The target is a paraflagellar rod component from Euglenozoa: MPNLCASATFNPPVITILGSALREETIKVMEQRIPASVSTSSSPSKEPIKFLFYPNPDHWRMELSQHFCNDLHKSAVFLAIIEALEGEGWNLRASNSTRDNDSGKETTKLFFARNP

The starting antibody Fv, numbered sequentially along each chain, is: VH: QVQLVQSGAEVKKPGASVKVSCKASGYSERFPLAHWVRQAPGQGLEWMGRIVIERGETKYAPRLQDRVTMTRDTSTSTVYMELSSLRSEDTAVYYCARSGFNKEAYWGQGTTVTVSS VL: DVVMTQSPLSLPVTLGQPASISCKSSQSLLNDFGLNQLNWFQQRPGQSPRRLIYWASNRLSGVPDRFSGSGSGTDFTLKISRVEAEDVGVYYCMQSYSDLDTFGQGTRLEIK

This is the structural model for those sequences.
Amino acid sequence: MPNLCASATFNPPVITILGSALREETIKVMEQRIPASVSTSSSPSKEPIKFLFYPNPDHWRMELSQHFCNDLHKSAVFLAIIEALEGEGWNLRASNSTRDNDSGKETTKLFFARNP
Amino acid sequence: QVQLVQSGAEVKKPGASVKVSCKASGYSERFPLAHWVRQAPGQGLEWMGRIVIERGETKYAPRLQDRVTMTRDTSTSTVYMELSSLRSEDTAVYYCARSGFNKEAYWGQGTTVTVSS
Amino acid sequence: DVVMTQSPLSLPVTLGQPASISCKSSQSLLNDFGLNQLNWFQQRPGQSPRRLIYWASNRLSGVPDRFSGSGSGTDFTLKISRVEAEDVGVYYCMQSYSDLDTFGQGTRLEIK
């Protein structure tokens, strides 16, 4: 049964998706919703923020390097991720949050399984 | 159904270069990583390098780094491997493979490159 | 370079009997995500290679359950519980931990 982990580290936000391939439409939904959840300045000429593929291990990575998320922004990011993945049949099974003592960065991991 | 079709066999002299192509037919966007692997006659597999197709980023095996170049043409779904300054030990079957997210990789049929004087 | 060392290099096996192939890496393949970046490939005579196992123990779809992978860190094993005639070929481990993948030397599995 395939499993997937979506991870978000703040701040600035970095989102990774590891474990399984996603449909292009699911990636594009997240590319629209995640930046919109945290945008406080909408310069209309900015390039779209995208997930890029990285190997070893294979994962998608999106960086919102010029953003800072408060608690509501973080919740909005998590909702965008959860709703997009549920739209492809991924159900949230567990979550875990940690804070790096050295950097102070928070990482939340969301673990999904696909319905059979 | 993704299929990888490689360019045909080549015979080269020492010191020449060879460029092997690998074209994906069918929809291959779900396999964003292309590898090149070669196999000398009677020998094992040797990883040569890979290219992240969307970004064009490459990594090459250190032994080949000075002689190998990998490129892609996303408009034709084709990846290329060029090996320069050929030697007799470069005689091998050259395979391309597409993979991603621990899914089954698709392999090309192989391209035989023979380097002889 | 991460060096991958297989043993044995030649493995004659009687049909129906188990087979075991060892693969050792020169460094740990356990990444920060808790994944062992170790793969097993099979190359049947005259064919392109195919992947059997990823993350040390996960079989790809279509791979018979008589194949199993185990191990962690630097030591890995591929087992075939009951060898069949179609299992003849060369088996390779490959690490994908570093951004510079490397294969083991291969283990040639033969019947009898």

All structures and outcomes here are predictions, with no binding measurements behind them.

## Trial 1: VH 54

Mutating E to Q at position 54 of VH, in CDR-H2, gives a design that scores below the starting template. The glutamate has no stable contact with the target, and the variant cannot be placed reliably, so contacts do not explain the loss. The template is unchanged.

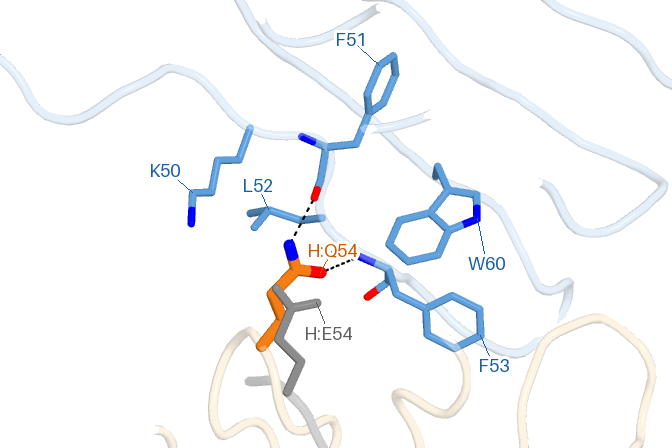
VH E to Q at position 54, with the old side chain gray, the new one orange, and target residues including F51, L52 and F53 blue. Dashes in these pictures mark polar contacts in a single prediction; some don't hold up in repeat predictions, and the text doesn't count them.

## Trial 2: VH 54 and VL 31

E to Q at VH position 54 is paired with N to R at VL position 31, and predicted affinity falls. In the template, VL N31 of CDR-L1 only grazes target P57. The variant's binding mode is again uncertain. The arginine does not rescue the glutamine, and neither is kept.

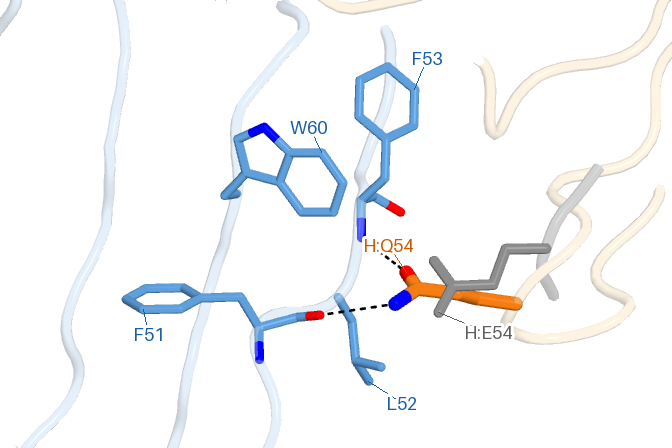
VH E to Q at position 54, beside target F51, L52, F53 and W60.

## Trial 3: Lysine at VH 100

G to K at position 100 of VH, in CDR-H3, is predicted to be harmless but no help. The glycine makes only glancing contact with target D58, whereas lysine rests against target A21 and hydrogen-bonds to the backbone of target L22. The cost of ordering a flexible side chain may offset these gains. Glycine stays.

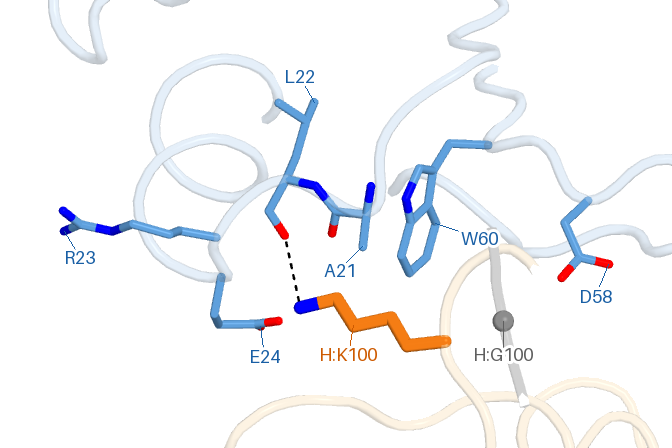
VH G to K at position 100, with target A21, L22 and D58.

## Trial 4: VH 32, 52, 100 and VL 98

VH takes P to V at position 32, V to W at position 52 and G to H at position 100, while VL takes S to Y at position 98. The result scores far below the template and is discarded.

Originally, VH P32 lies against target F53, VH V52 meets target P55, and the VL S98 backbone hydrogen-bonds to target N56. The variant has no dependable placement. Bulky rings may crowd the interface, but no single mutation can be blamed.

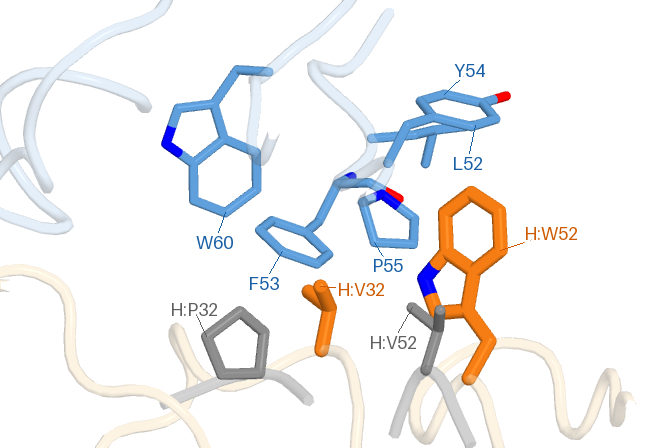
VH V to W at position 52 and P to V at position 32, overlaid on the template's pose near target F53 and P55.

## Trial 5: Asparagine at VH 100

With G to N at position 100 of VH, predicted affinity holds steady. Asparagine contacts target A21; elsewhere, VH R30 reaches target E24 and the VH N102 backbone hydrogen-bonds to target D58. As with lysine, additional contacts bring no clear advantage over glycine, and the template stands.

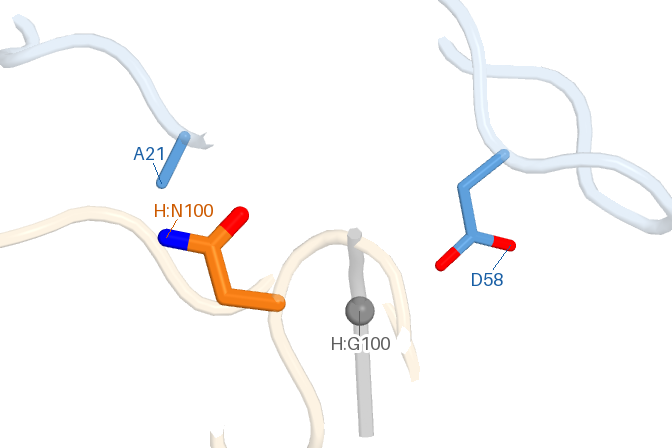
VH G to N at position 100, with target A21 and D58.

## Trial 6: VL 96

S to D at position 96 of VL, in CDR-L3, is expected to reduce affinity. The serine lightly brushes target N56, while the variant's orientation is uncertain. A carboxylate may be unwelcome near a target loop that already carries D58, although no modelled contact confirms this. Serine is retained.

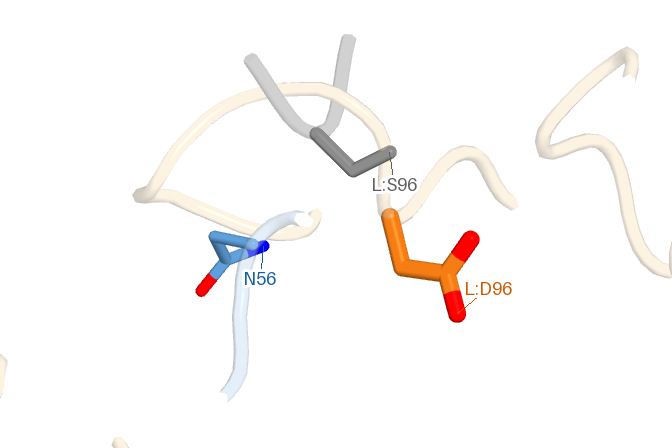
VL S to D at position 96, next to target N56.

## Trial 7: VH 30, 54, 99 and VL 37

This trial combines R to T at position 30, E to Q at position 54 and S to R at position 99 of VH with Q to K at position 37 of VL. The modelled interaction gets stronger, and this becomes the template.

None of the replaced VH residues had a lasting target contact. Now VH T30 hydrogen-bonds to the backbone of target L22 and lies against target E24 and W60. VH Q54 hydrogen-bonds to the target backbone at F51 and F53 and leans on target L52, while VH R99 forms a salt bridge with target D58. VL K37 exchanges glutamine's contact with target P57 for a hydrogen bond to target N56, which the VL Y97 backbone also engages. VH F101 gains target L18 but loses its backbone bond to target D58.

Positive charge plausibly suits this polar, acidic loop, but the credit belongs to the set. VH Q54 was unfavorable alone, so either its effect depends on its neighbors or they outweigh it.

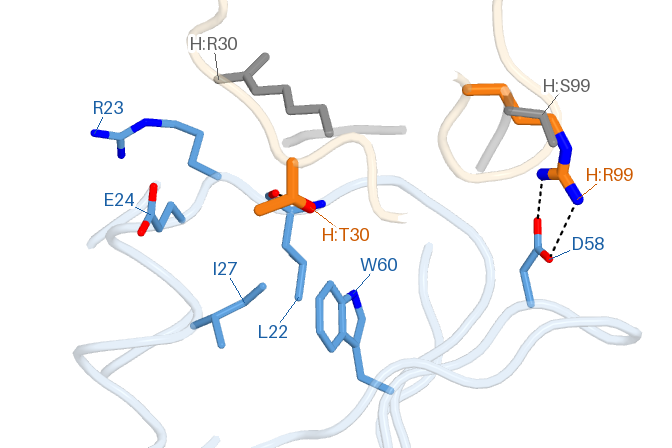
VH R to T at position 30 and S to R at position 99, with target L22, E24, D58 and W60.

## Trial 8: VH 99 and VL 98

R to K at VH position 99, together with S to M at VL position 98, scores about level with the template. Lysine loses the salt bridge to target D58, and VL Y97 loses its backbone bond to target N56. Methionine, like serine, only skims that asparagine. The bridge thus seems dispensable in this pairing, perhaps because lysine preserves the charge. Neither mutation is adopted.

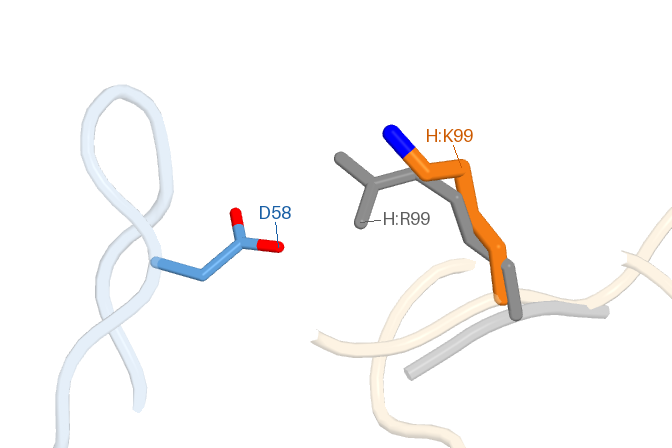
VH R to K at position 99, with target D58.

## Trial 9: VH 50, 54, 99 and 101

VH receives R to I at position 50, Q to F at position 54, R to L at position 99 and F to E at position 101. Predicted affinity falls sharply, and the template stays.

No reliable complex emerges. The mutations remove the hydrogen-bonding amide of VH Q54, the charge of VH R99 and the slight contact of VH R50 with target P55. They also put a carboxylate in place of the VH F101 ring, which nestles among target residues including L18, F53, D58 and W60. Any of these could contribute.

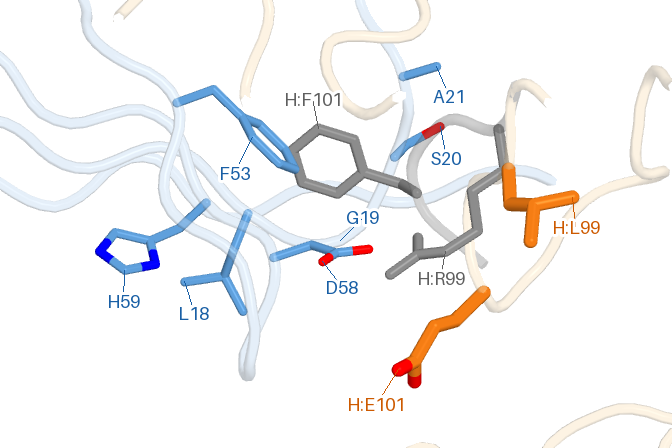
VH F to E at position 101 and R to L at position 99, overlaid on the template's pose near target L18, F53 and D58.

## Trial 10: VH 28 and 55

In VH, S to E at position 28 with R to M at position 55 is predicted to be harmful. VH position 28 remains marginal, near target E24. Methionine keeps arginine's contact with target L52 but loses target Y54 and the hydrogen bond to the target F53 backbone, which its side chain cannot donate. VH V52 also parts from target P55. These losses suggest a cause, though the mutations are not tested separately. Both are dropped.

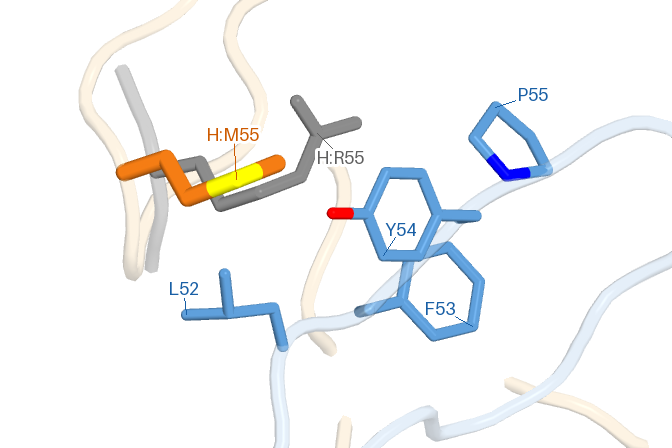
VH R to M at position 55, alongside target L52, F53, Y54 and P55.

## Trial 11: VH 32, 50, 52 and VL 37

P to L at position 32, R to L at position 50 and V to W at position 52 of VH accompany K to Y at position 37 of VL. The modelled interaction gets much weaker, so none is carried forward.

In the template, VH P32 and V52 cover target F53, VH V52 and more faintly R50 meet target P55, and VL K37 hydrogen-bonds to target N56. The variant cannot be positioned with confidence. Tryptophan at VH 52 is shared with trial 4, which makes it a suspect without isolating its effect.

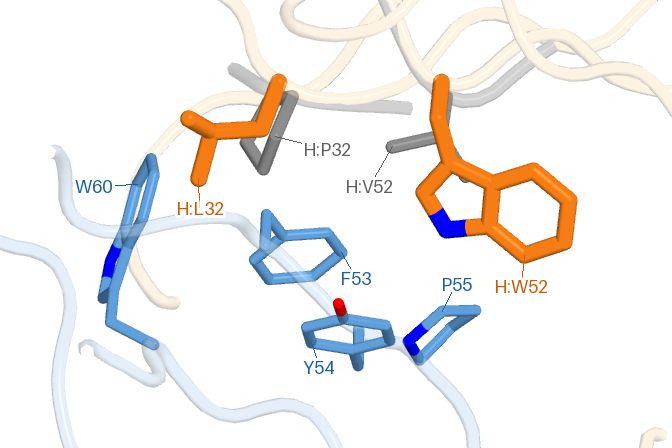
VH V to W at position 52 and P to L at position 32, overlaid on the template's pose near target F53, P55 and W60.

## Trial 12: VL 31 and 35

N to R at position 31 and L to R at position 35 of VL are together expected to enhance affinity, and both enter the template. Neither old CDR-L1 residue steadily contacts the target. VL R31 now lies along target N56, hydrogen-bonding to its side chain and backbone, a role suited to arginine's reach and donor groups. VL F33 also regains target L18. VL R35 finds no stable partner, although an indirect contribution is possible.

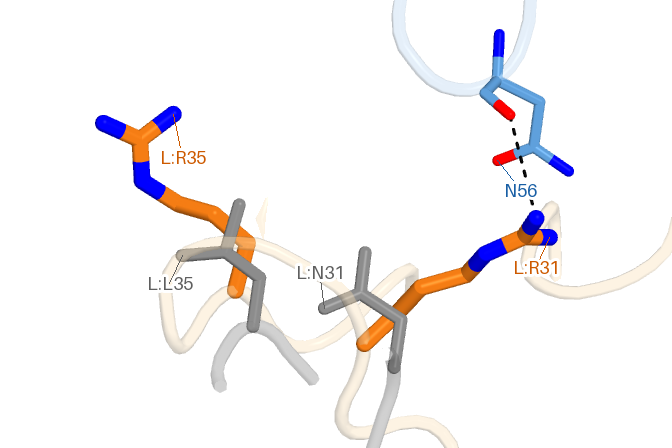
VL N to R at position 31 and L to R at position 35, with target N56.

## Trial 13: VH 50

R to I at position 50 of VH scores below the template. The arginine only grazes target P55, and isoleucine makes no lasting contact. So small a difference hardly explains the outcome; arginine may contribute charge or support nearby loops. It remains in place.

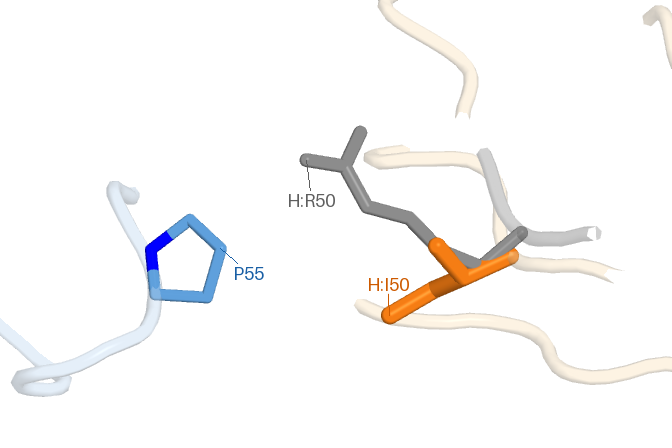
VH R to I at position 50, near target P55.

## Trial 14: VH 99

After R to Y at position 99 of VH, predicted affinity falls, and arginine is kept. The salt bridge to target D58 disappears, as do the VH N102 backbone bond to that residue and the contacts of VH F101 with target H59 and W60. Gains between VH Q54 and target F53, and between VL D99 and target N56, do not compensate. Since lysine was tolerated without the bridge, lost charge or the ring's bulk is the likelier cause.

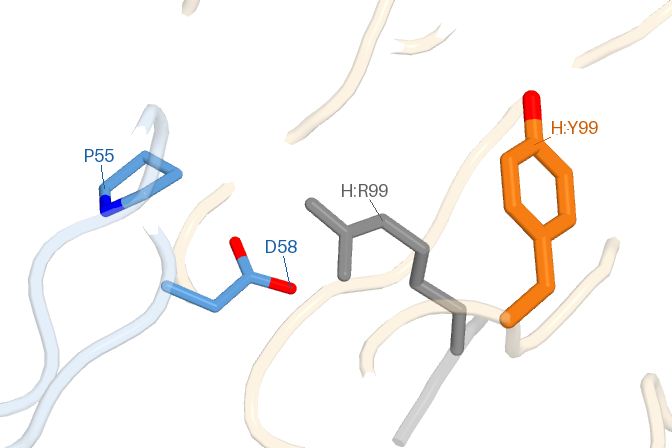
VH R to Y at position 99, with target P55 and D58.

## Trial 15: VH 29

E to F at position 29 of VH, in CDR-H1, leaves the modelled interaction essentially unchanged. Glutamate scarcely reaches target E24, whereas phenylalanine settles against E24 and I27 of the target helix and against target W60. The contacts do not reveal why this extra packing earns nothing. The mutation is not retained.

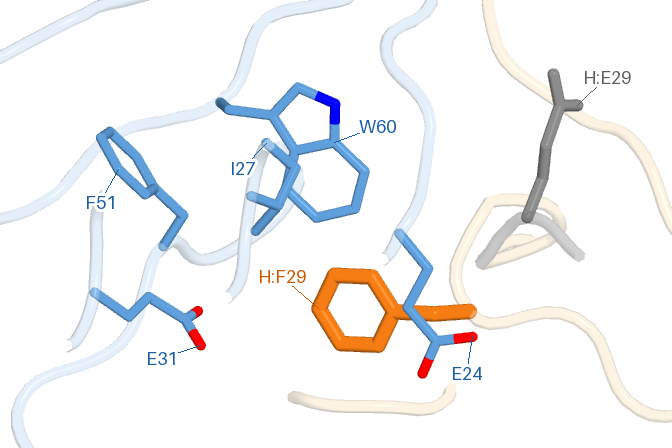
VH E to F at position 29, with the old binder overlaid on the new pose near target E24, I27 and W60.

## Trial 16: VH 32

P to L at position 32 of VH, in CDR-H1, scores far above the template and is adopted. Proline contacts target F53, but leucine spans both F53 and W60, plausibly a better hydrophobic fit to these strand residues.

The binder also shifts. VH T30 hydrogen-bonds to target E24, VH L33 gains target P55, and VH Q54 bonds to the target F53 backbone, while VH F101 leaves target G19, S20 and A21. Removing proline's backbone constraint may permit this adjustment. The same leucine appeared in trial 11, showing that an unfavorable combination does not rule out its individual mutations.

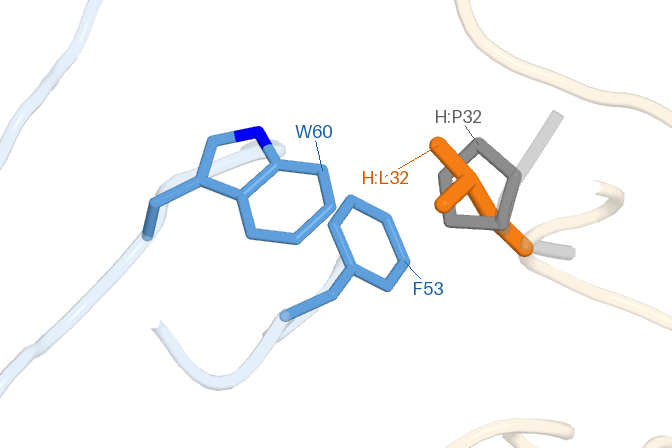
VH P to L at position 32, with target F53 and W60.

## What the target wants

The best design comes from trial 16 and scores far above the start, with a confidently modelled interface. It carries the new residues T30, L32, Q54 and R99 in VH, and R31, R35 and K37 in VL.

Its sequence is: VH: QVQLVQSGAEVKKPGASVKVSCKASGYSETFLLAHWVRQAPGQGLEWMGRIVIQRGETKYAPRLQDRVTMTRDTSTSTVYMELSSLRSEDTAVYYCARRGFNKEAYWGQGTTVTVSS VL: DVVMTQSPLSLPVTLGQPASISCKSSQSLLRDFGRNKLNWFQQRPGQSPRRLIYWASNRLSGVPDRFSGSGSGTDFTLKISRVEAEDVGVYYCMQSYSDLDTFGQGTRLEIK

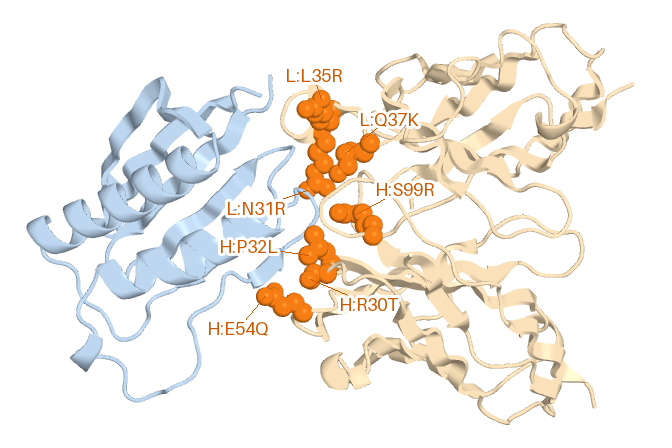
The final complex, with the target pale blue, the binder pale orange, and side chains that differ from the start as orange spheres.

The predictions favor hydrophobic cover for target F53, P55 and W60, supplied by leucines at VH 32 and 33, a compact valine at VH 52 and an aromatic ring at VH 101. Beside this patch, they favor hydrogen-bond donors: VH Q54 and R55 for the target backbone around F53, and VH T30 for target E24.

The target's N56–D58 loop is best matched by polar, mostly basic partners. VH R99 and K103 form salt bridges with target D58, while VL R31, K37, D99 and the Y97 backbone hydrogen-bond to target N56. VL F33 covers target L18 and P57.

The predictions disfavor isoleucine at VH 50, tyrosine at VH 99 and aspartate at VL 96. Evidence from combinations also cautions against tryptophan at VH 52, methionine at VH 55 and glutamate at VH 101. Extra contacts from VH 29 or 100 bring no predicted gain.